# A minibinder against a Vibrionaceae SGNH hydrolase-type esterase

A tryptophan in a loop, next to a histidine, marks one end of the binding site on this SGNH hydrolase-type esterase domain-containing protein from Vibrionaceae. Nearby lies a hydrophobic strand flanked by helices. A 64-residue minibinder pairs its first strand with that strand and rests its two helices on the target's C-terminal helix.

Target sequence: MLNDPYEAGKNGLDYLYPCIESHHPDLVVIMLGTNDLKSRFNLTASDISKGAGRLVQLVQNYKHRFMVKPPEVLLVSPTHVLEVDPLKEGFTNAEPKSKELGYYFKLRSEELGCHFFDAATEIQPCPKEGIHWQVDQHKKFAKILAKRIPEIFEGNI

Starting binder: DELAALVRSYGIILFVTREPDGSITLRALIVQPDPDSPEGARSRADHLRSIRLTREELEEIARR

Computed backbone of the complex, before any changes:
């Protein structure tokens, strides 16, 4: 996850590079950060965004002799969380912090020159649980991806 | 469709490949806190799922 901005780059090497090397993607979509909102990690929204930025950098800096260029990256800021049960899984005070993520994730995408989408502008968590999405929201996100992925490959955005 | 089932609200990475026939392959890596990490400082990737969509299938999803 993104729990330590300094260590996020090391953690990503354990899973990002093997997958990129094995599959040679043209685009990597990253949506992480919801679990980093847990109170025990004591991270600001800015800290979480820096961890996400480290993962973007890892993808952009990946070098393989058979790849013409590194993959494109789409950084997705996660949805807000709702504190329906604020003590559940330690998400106390996570809701206001989650509302700041889009701003900081956008800053990281601008600094690093990658694509950006703020899922919180379109997708809502389940009102009864506050974190997971209902089926209609999963379908809405799939529609968004189905539109955006071709646009990225064609260089329109 | 299968694309909607691929996504997880709490953490996902998609590896998207453009195939020579114009289809795309999406491989989803679900990223969770490593339960063996005392601080939850490390993540682990426990599952990789993949789907393949033709250009027509992708366009149909987008039109909804």
């Amino acid at each position: 996850m993104l729990n330590d901005p300094y260590e996020a780059g090391k953690n990503g090497l354990d899973y990002l590079y093997p997958c990129i090397e094995s599959h040679h993607p043209d685009l990597v979509v990253i949506m992480l950060g919801t679990n980093d909102l847990k109170s025990r990690f004591n991270l600001t929204a800015s800290d979480i965004s820096k961890g996400a930025g480290r993962l973007v950098q890892l993808v952009q800096n990946y070098k393989h002799r058979f790849m013409v260029k590194p993959p494109e990256v789409l950084l997705v800021s996660p949805t807000h969380v709702l504190e329906v049960d604020p003590l559940k899984e330690g998400f106390t005070n996570a809701e206001p912090k989650s509302k700041e993520l889009g701003y900081y994730f956008k800053l990281r995408s601008e600094e690093l020159g990658c694509h950006f989408f703020d899922a919180a502008t379109e997708i809502q968590p389940c009102p009864k649980e506050g974190i997971h999405w209902q089926v209609d929201q999963h379908k809405k996100f799939a529609k968004i991806l189905a539109k955006r992925i071709p646009e990225i490959f064609e260089g329109n955005i | 469709d299968e694309l909607a089932a691929l996504v997880r609200s709490y953490g996902i990475i998609l590896f998207v490949t453009r195939e020579p026939d114009g289809s795309i392959t999406l491989r989803a890596l679900i990223v969770q806190p490593d339960p063996d990490s005392p601080e939850g400082a490390r993540s682990r990737a426990d599952h990789l799922r993949s789907i393949r969509l033709t250009r027509e299938e992708l366009e149909e999803i987008a039109r909804r």

All structures and effects described here come from computation, not from experiment. Each step modifies the current lead, the best design so far. Residues belong to the binder unless assigned to the target.

## The paired strand and its flanking helices

Step 1 combines V16S, I24V and P33F, which are worth a look because they are predicted to impair binding. S16 keeps the backbone hydrogen bonds to target D26 and L27 but loses valine's packing against target I149 and F153. V24 gains contact with target F153, while F33 trades target M1 for E7. Lost hydrophobic cover at position 16 is a plausible cause, though not an isolated one.

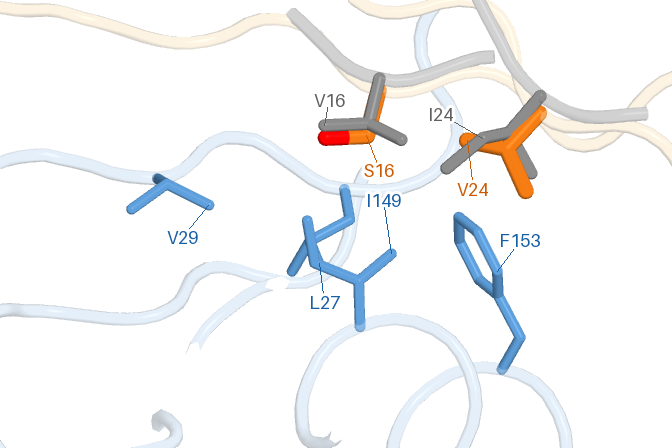
V16S and I24V beside target L27, I149 and F153, with old side chains gray, new ones orange and target residues blue. Each close-up shows one of several predicted models, with close polar atoms joined by dashes; the text counts only contacts that most of the models share.

In step 2, the L29R, R42F and A62V replacements are neutral with respect to predicted affinity. R29 still lies against target Y15, and F42 finds no lasting partner. On the second helix, V62 meets target A146 and K147 as alanine does, suggesting room for a slightly larger nonpolar group.

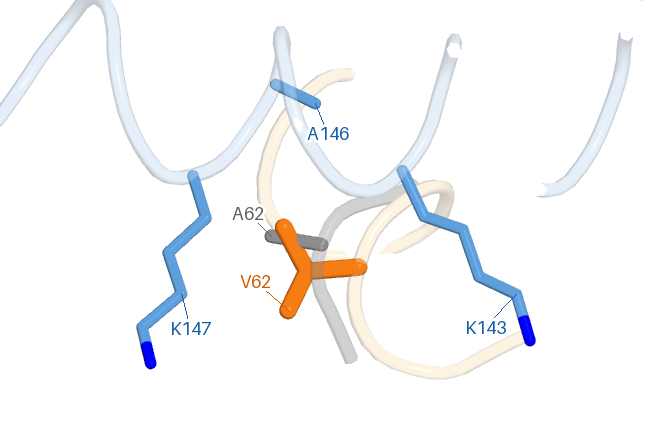
A62V beside target K143, A146 and K147.

Step 3, with L3N, S9L and E39Q, makes modelled binding weaker. Polar N3 leaves target A142, and L9 moves from target H132 and W133 to M31 and H138. A4 and V7 also lose packing, which suggests that the first helix shifts. A new backbone hydrogen bond from Q39 to target R40 does not make up the difference.

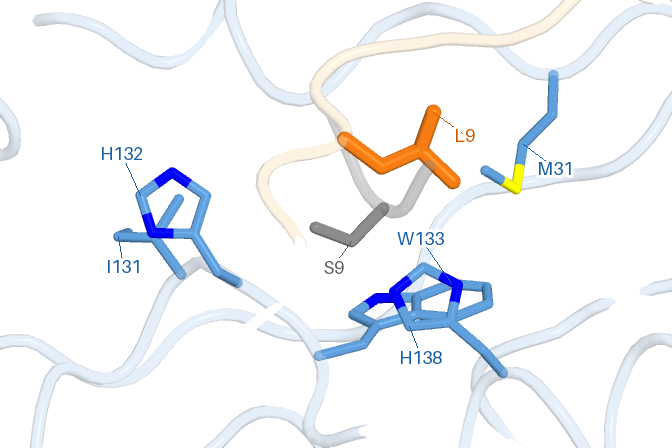
S9L among target M31, H132, W133 and H138.

Against the current lead, still the starting design, the S9G, V16P and A41R variant of step 4 ties on predicted affinity. P16 preserves the modelled strand pairing and valine's hydrophobic partners, adding target V29. G9 and R41 only graze the target, so the original contacts at those positions may be dispensable.

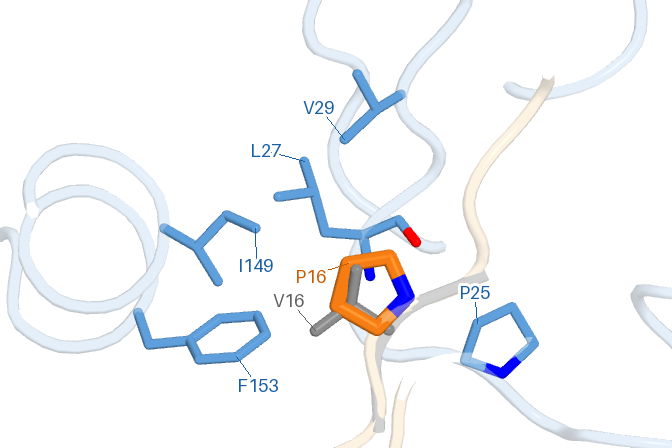
V16P against target L27, V29, I149 and F153.

Step 5's R27Q and L58Q deserve attention because they greatly impair predicted binding. Q27 retains arginine's hydrogen bond and packing with target H23, whereas Q58 nearly loses touch with target A146 and P150. These small nonpolar side chains offer an amide no hydrogen bonds, making L58Q the likelier cause.

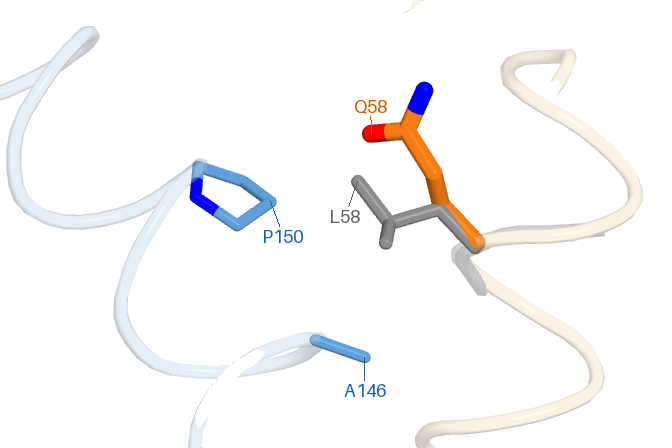
L58Q opposite target A146 and P150.

The F15I and R64Y replacements of step 6 reduce computed affinity. F15 spans a pocket formed by target L16, C19, I20, P25 and V28, but the shorter isoleucine misses target L16 and I20. Y64 also loses a backbone hydrogen bond to target K143. Either loss could matter.

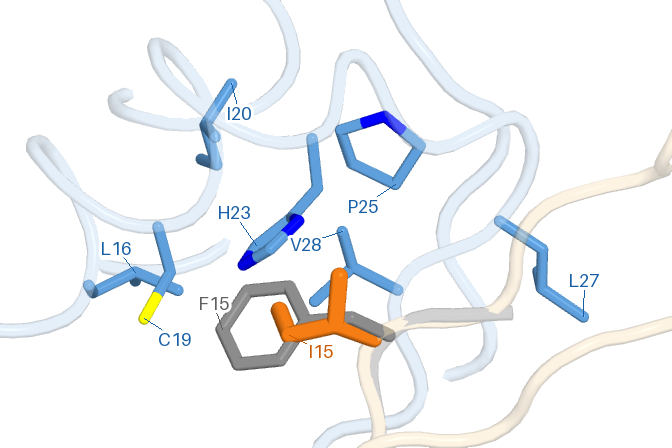
F15I among target L16, C19, I20, P25 and V28.

In step 7, S9I and V16W make predicted binding much weaker. No reliable arrangement of the complex emerges, so contacts cannot explain the result. Tryptophan may be too bulky for the space beside target L27, I149 and F153, or isoleucine may crowd the loop at position 9.

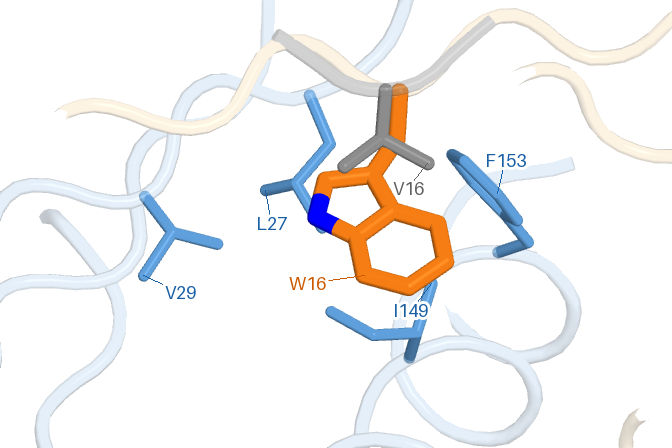
V16W with target L27, V29, I149 and F153.

Against the current lead, step 8's A4S and I13L variant wins on predicted affinity, and both replacements are carried forward. L13 exchanges target Y15 and L16 for I30 on the paired strand while keeping target L32. S4 packs as alanine does but lacks its backbone hydrogen bond to target H138. L3, Y10 and A45 gain contacts with target A146, T34 and Y15, respectively, so the benefit may reflect a broader settling of the binder.

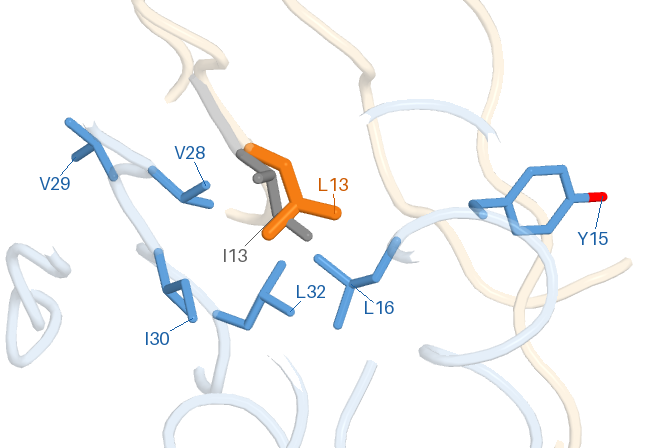
I13L near target Y15, L16, I30 and L32.

Step 9 brings V7I, I12E and F15W, which together impair modelled binding. Despite its size, W15 retains only target C19 and P25, suggesting a poor fit to the pocket. E12 keeps its backbone pairing with target M31 but puts a charge beside a hydrophobic strand. I7 moves away from target W133 toward A142 and L145.

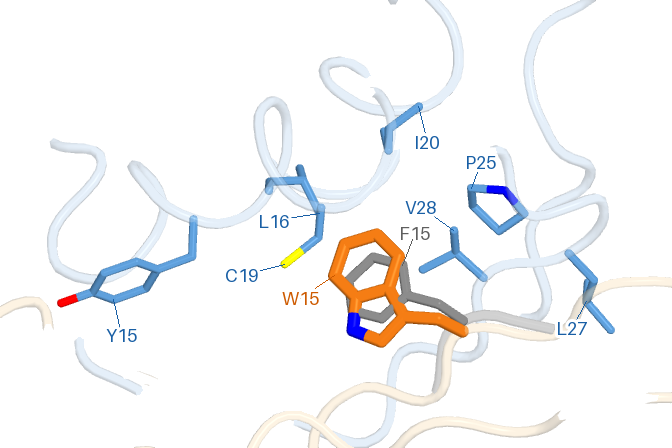
F15W among target L16, C19, I20, P25 and V28.

## The helical contacts and neighbouring pockets

In step 10, the L3Y, S43F and I61L replacements sharply reduce predicted affinity. Y3 loses leucine's contacts with target A142 and A146, and S4 lets go of target H138 and K139. F43 switches from target M1 to Y15, while L61 keeps only target A146. A displaced first helix would fit these losses, although no single replacement can be blamed.

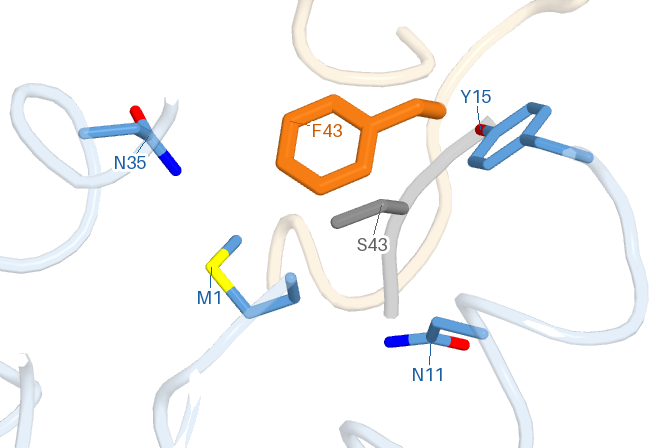
S43F near target M1, N11, Y15 and N35.

V7I and Q32D, in step 11, leave computed binding about the same. I7 keeps valine's contacts with target W133, H138 and F141 and also reaches target A142, so the extra carbon appears to fit. Position 32 has little contact either way. The step 8 design remains the current lead.

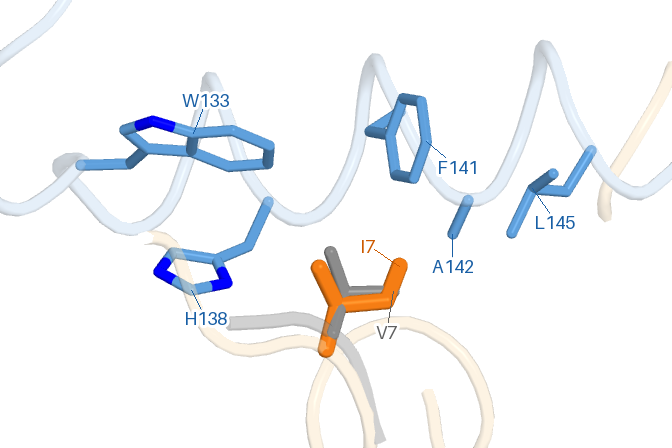
V7I among target W133, H138, F141 and A142.

Against the current lead, the Y10L and F15L variant of step 12 ties on expected affinity. L10 holds target T34 and H132 and adds I131. L15 gives up target L16, I20 and V28 but picks up H23. Filling the whole pocket is apparently not essential, unless gains elsewhere mask the cost.

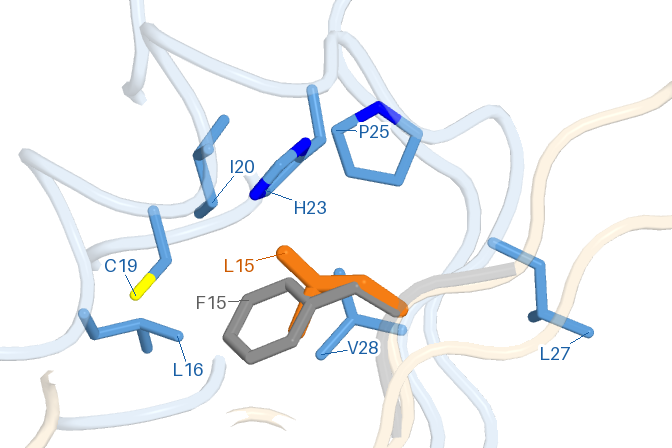
F15L near target L16, C19, I20, H23 and P25.

Step 13's E39N, A62Q and R64Q are instructive because they severely impair predicted binding. N39 keeps the backbone hydrogen bond to target R40, but the second helix loosens. Q62 loses target A146, Q64 loses its bond to target K143, and L58 leaves target A146 and P150. As in step 5, a polar side chain facing this nonpolar patch is a likely problem.

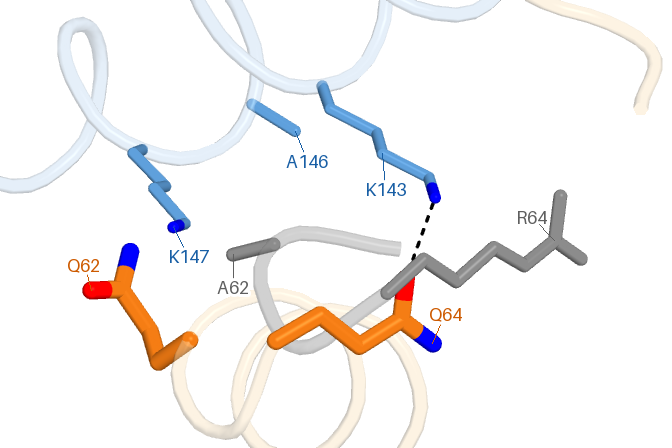
A62Q and R64Q beside target K143, A146 and K147.

The L13V and A45L replacements of step 14 are neutral for modelled affinity. The shorter V13 loses target I30 but keeps L32, and L45 meets target Y15 just as alanine does. Both positions seem to accept aliphatic side chains of different sizes.

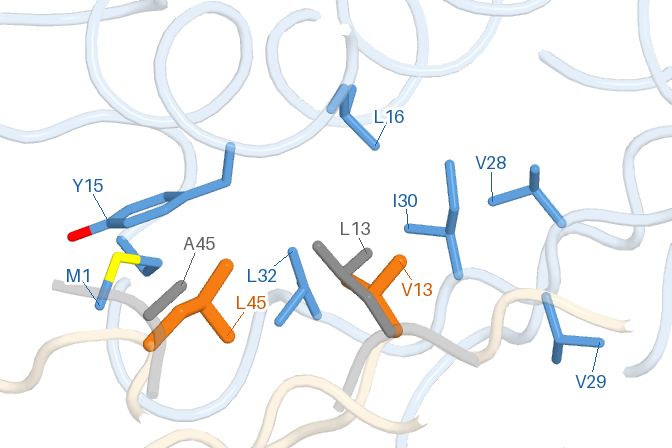
L13V and A45L near target Y15, I30 and L32.

## The loops and the ends of the strand

In step 15, L13I, S23T and Q32D make predicted binding stronger, and this variant becomes the current lead. The restored I13 packs against target L16 and L32. T23 has no stable contact, and D32 only brushes target M1 and N35. Y10, however, gains packing and a hydrogen bond with target N35, and R8 reaches target H138, while S4, V7 and S9 lose some packing. This rearrangement may explain the gain, but the replacement responsible is unclear.

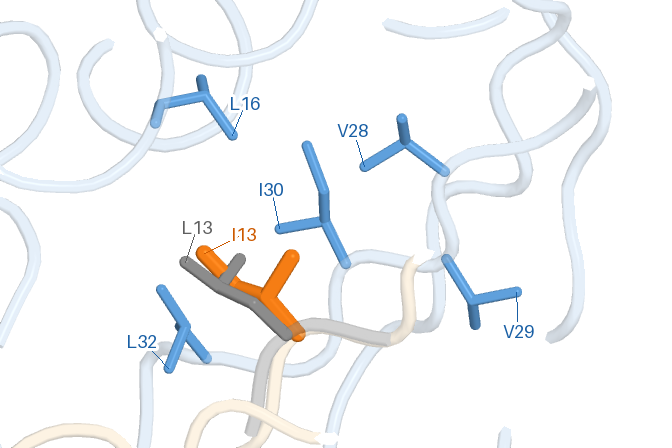
L13I near target L16, I30 and L32.

Against the current lead, step 16's Y10D, T17F and D32G variant loses heavily on predicted affinity. Y10 bridges target T34 and N35 to the loop holding target I131, H132 and W133. The short, charged D10 gives up nearly all of this, making it the leading suspect. F17 also trades a hydrogen bond to the backbone of target H23 for packing on target H23, H24 and P25, and G32 makes no steady contact.

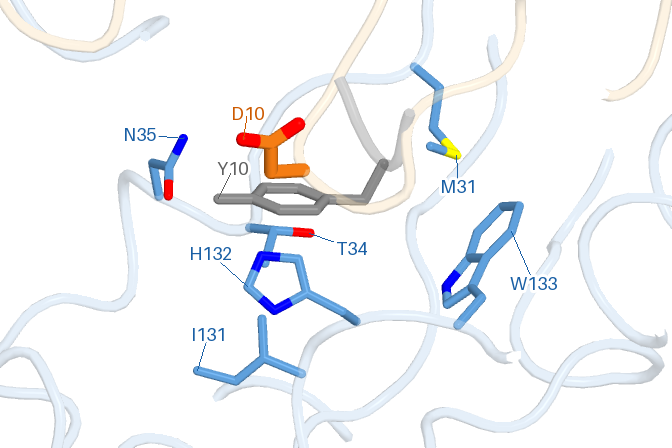
Y10D among target T34, N35, I131, H132 and W133.

Step 17's V16K and R27Q merit a look because they hardly move predicted binding. K16 loses target I149 but keeps the strand pairing and packs against target L27 and F153, presumably through its long carbon chain. It also forms a salt bridge with target D26. Q27 again holds target H23, supporting the inference that L58Q causes the loss in step 5.

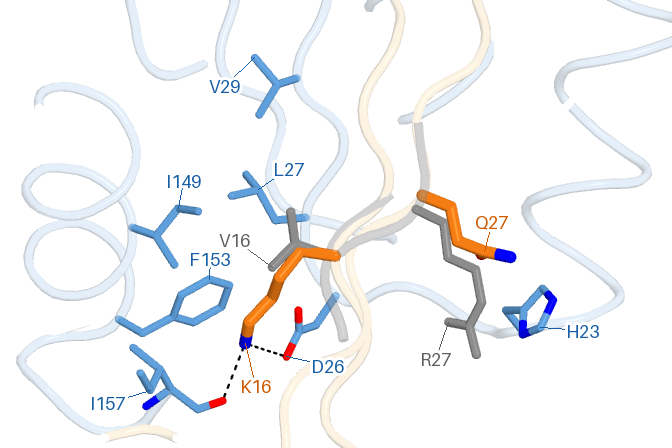
V16K and R27Q with target H23, D26, L27, F153 and I157.

The E2P, S4A and V7I replacements of step 18 are neutral with respect to computed affinity. Position 2 stays clear of the target, and A4 meets target K139 as serine does. I7 adds target A142 but loses the backbone hydrogen bond to target H138. Serine at position 4 thus seems optional, and the current lead stands.

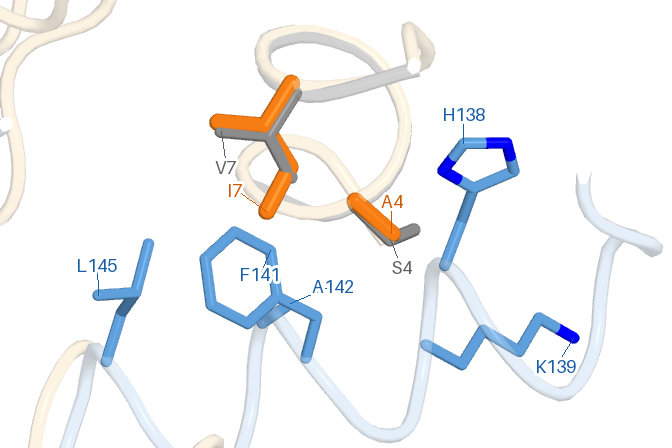
V7I and S4A beside target H138, K139, F141 and A142.

## The interface as a whole

The best design is that of step 15, which is predicted to bind far better than the start. It carries A4S, S23T and Q32D, with position 13 back at isoleucine. These replacements make little direct contact, so their benefit is probably indirect.

Final binder: DELSALVRSYGIILFVTREPDGTITLRALIVDPDPDSPEGARSRADHLRSIRLTREELEEIARR

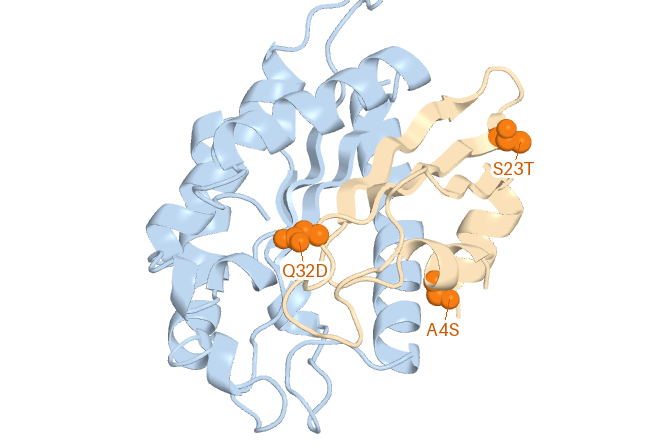
The final complex, with the target pale blue, the binder pale orange and side chains that differ from the start as orange spheres.

The predictions favor a strand whose positions 12, 14 and 16 pair with the backbone of target M31, V29, L27 and D26. Position 13 suits an aliphatic residue against target L32. Phenylalanine at 15 fills its pocket most fully, with leucine also tolerated. Position 16 accepts valine, proline or lysine, all of which reach target L27 and F153.

Around the strand, they favor leucine at 3, valine or isoleucine at 7, and a small residue at 9. Position 10 needs a sizeable uncharged side chain, with tyrosine able to hydrogen bond to target N35. On the second helix, L58, I61 and a small nonpolar residue at 62 cover the patch around target A146.

The choices to avoid are inferred from combined replacements: glutamine at 58 or 62, acidic residues at 10 or 12, asparagine or tyrosine at 3, bulky aliphatic residues at 9, isoleucine or tryptophan at 15, and serine or tryptophan at 16.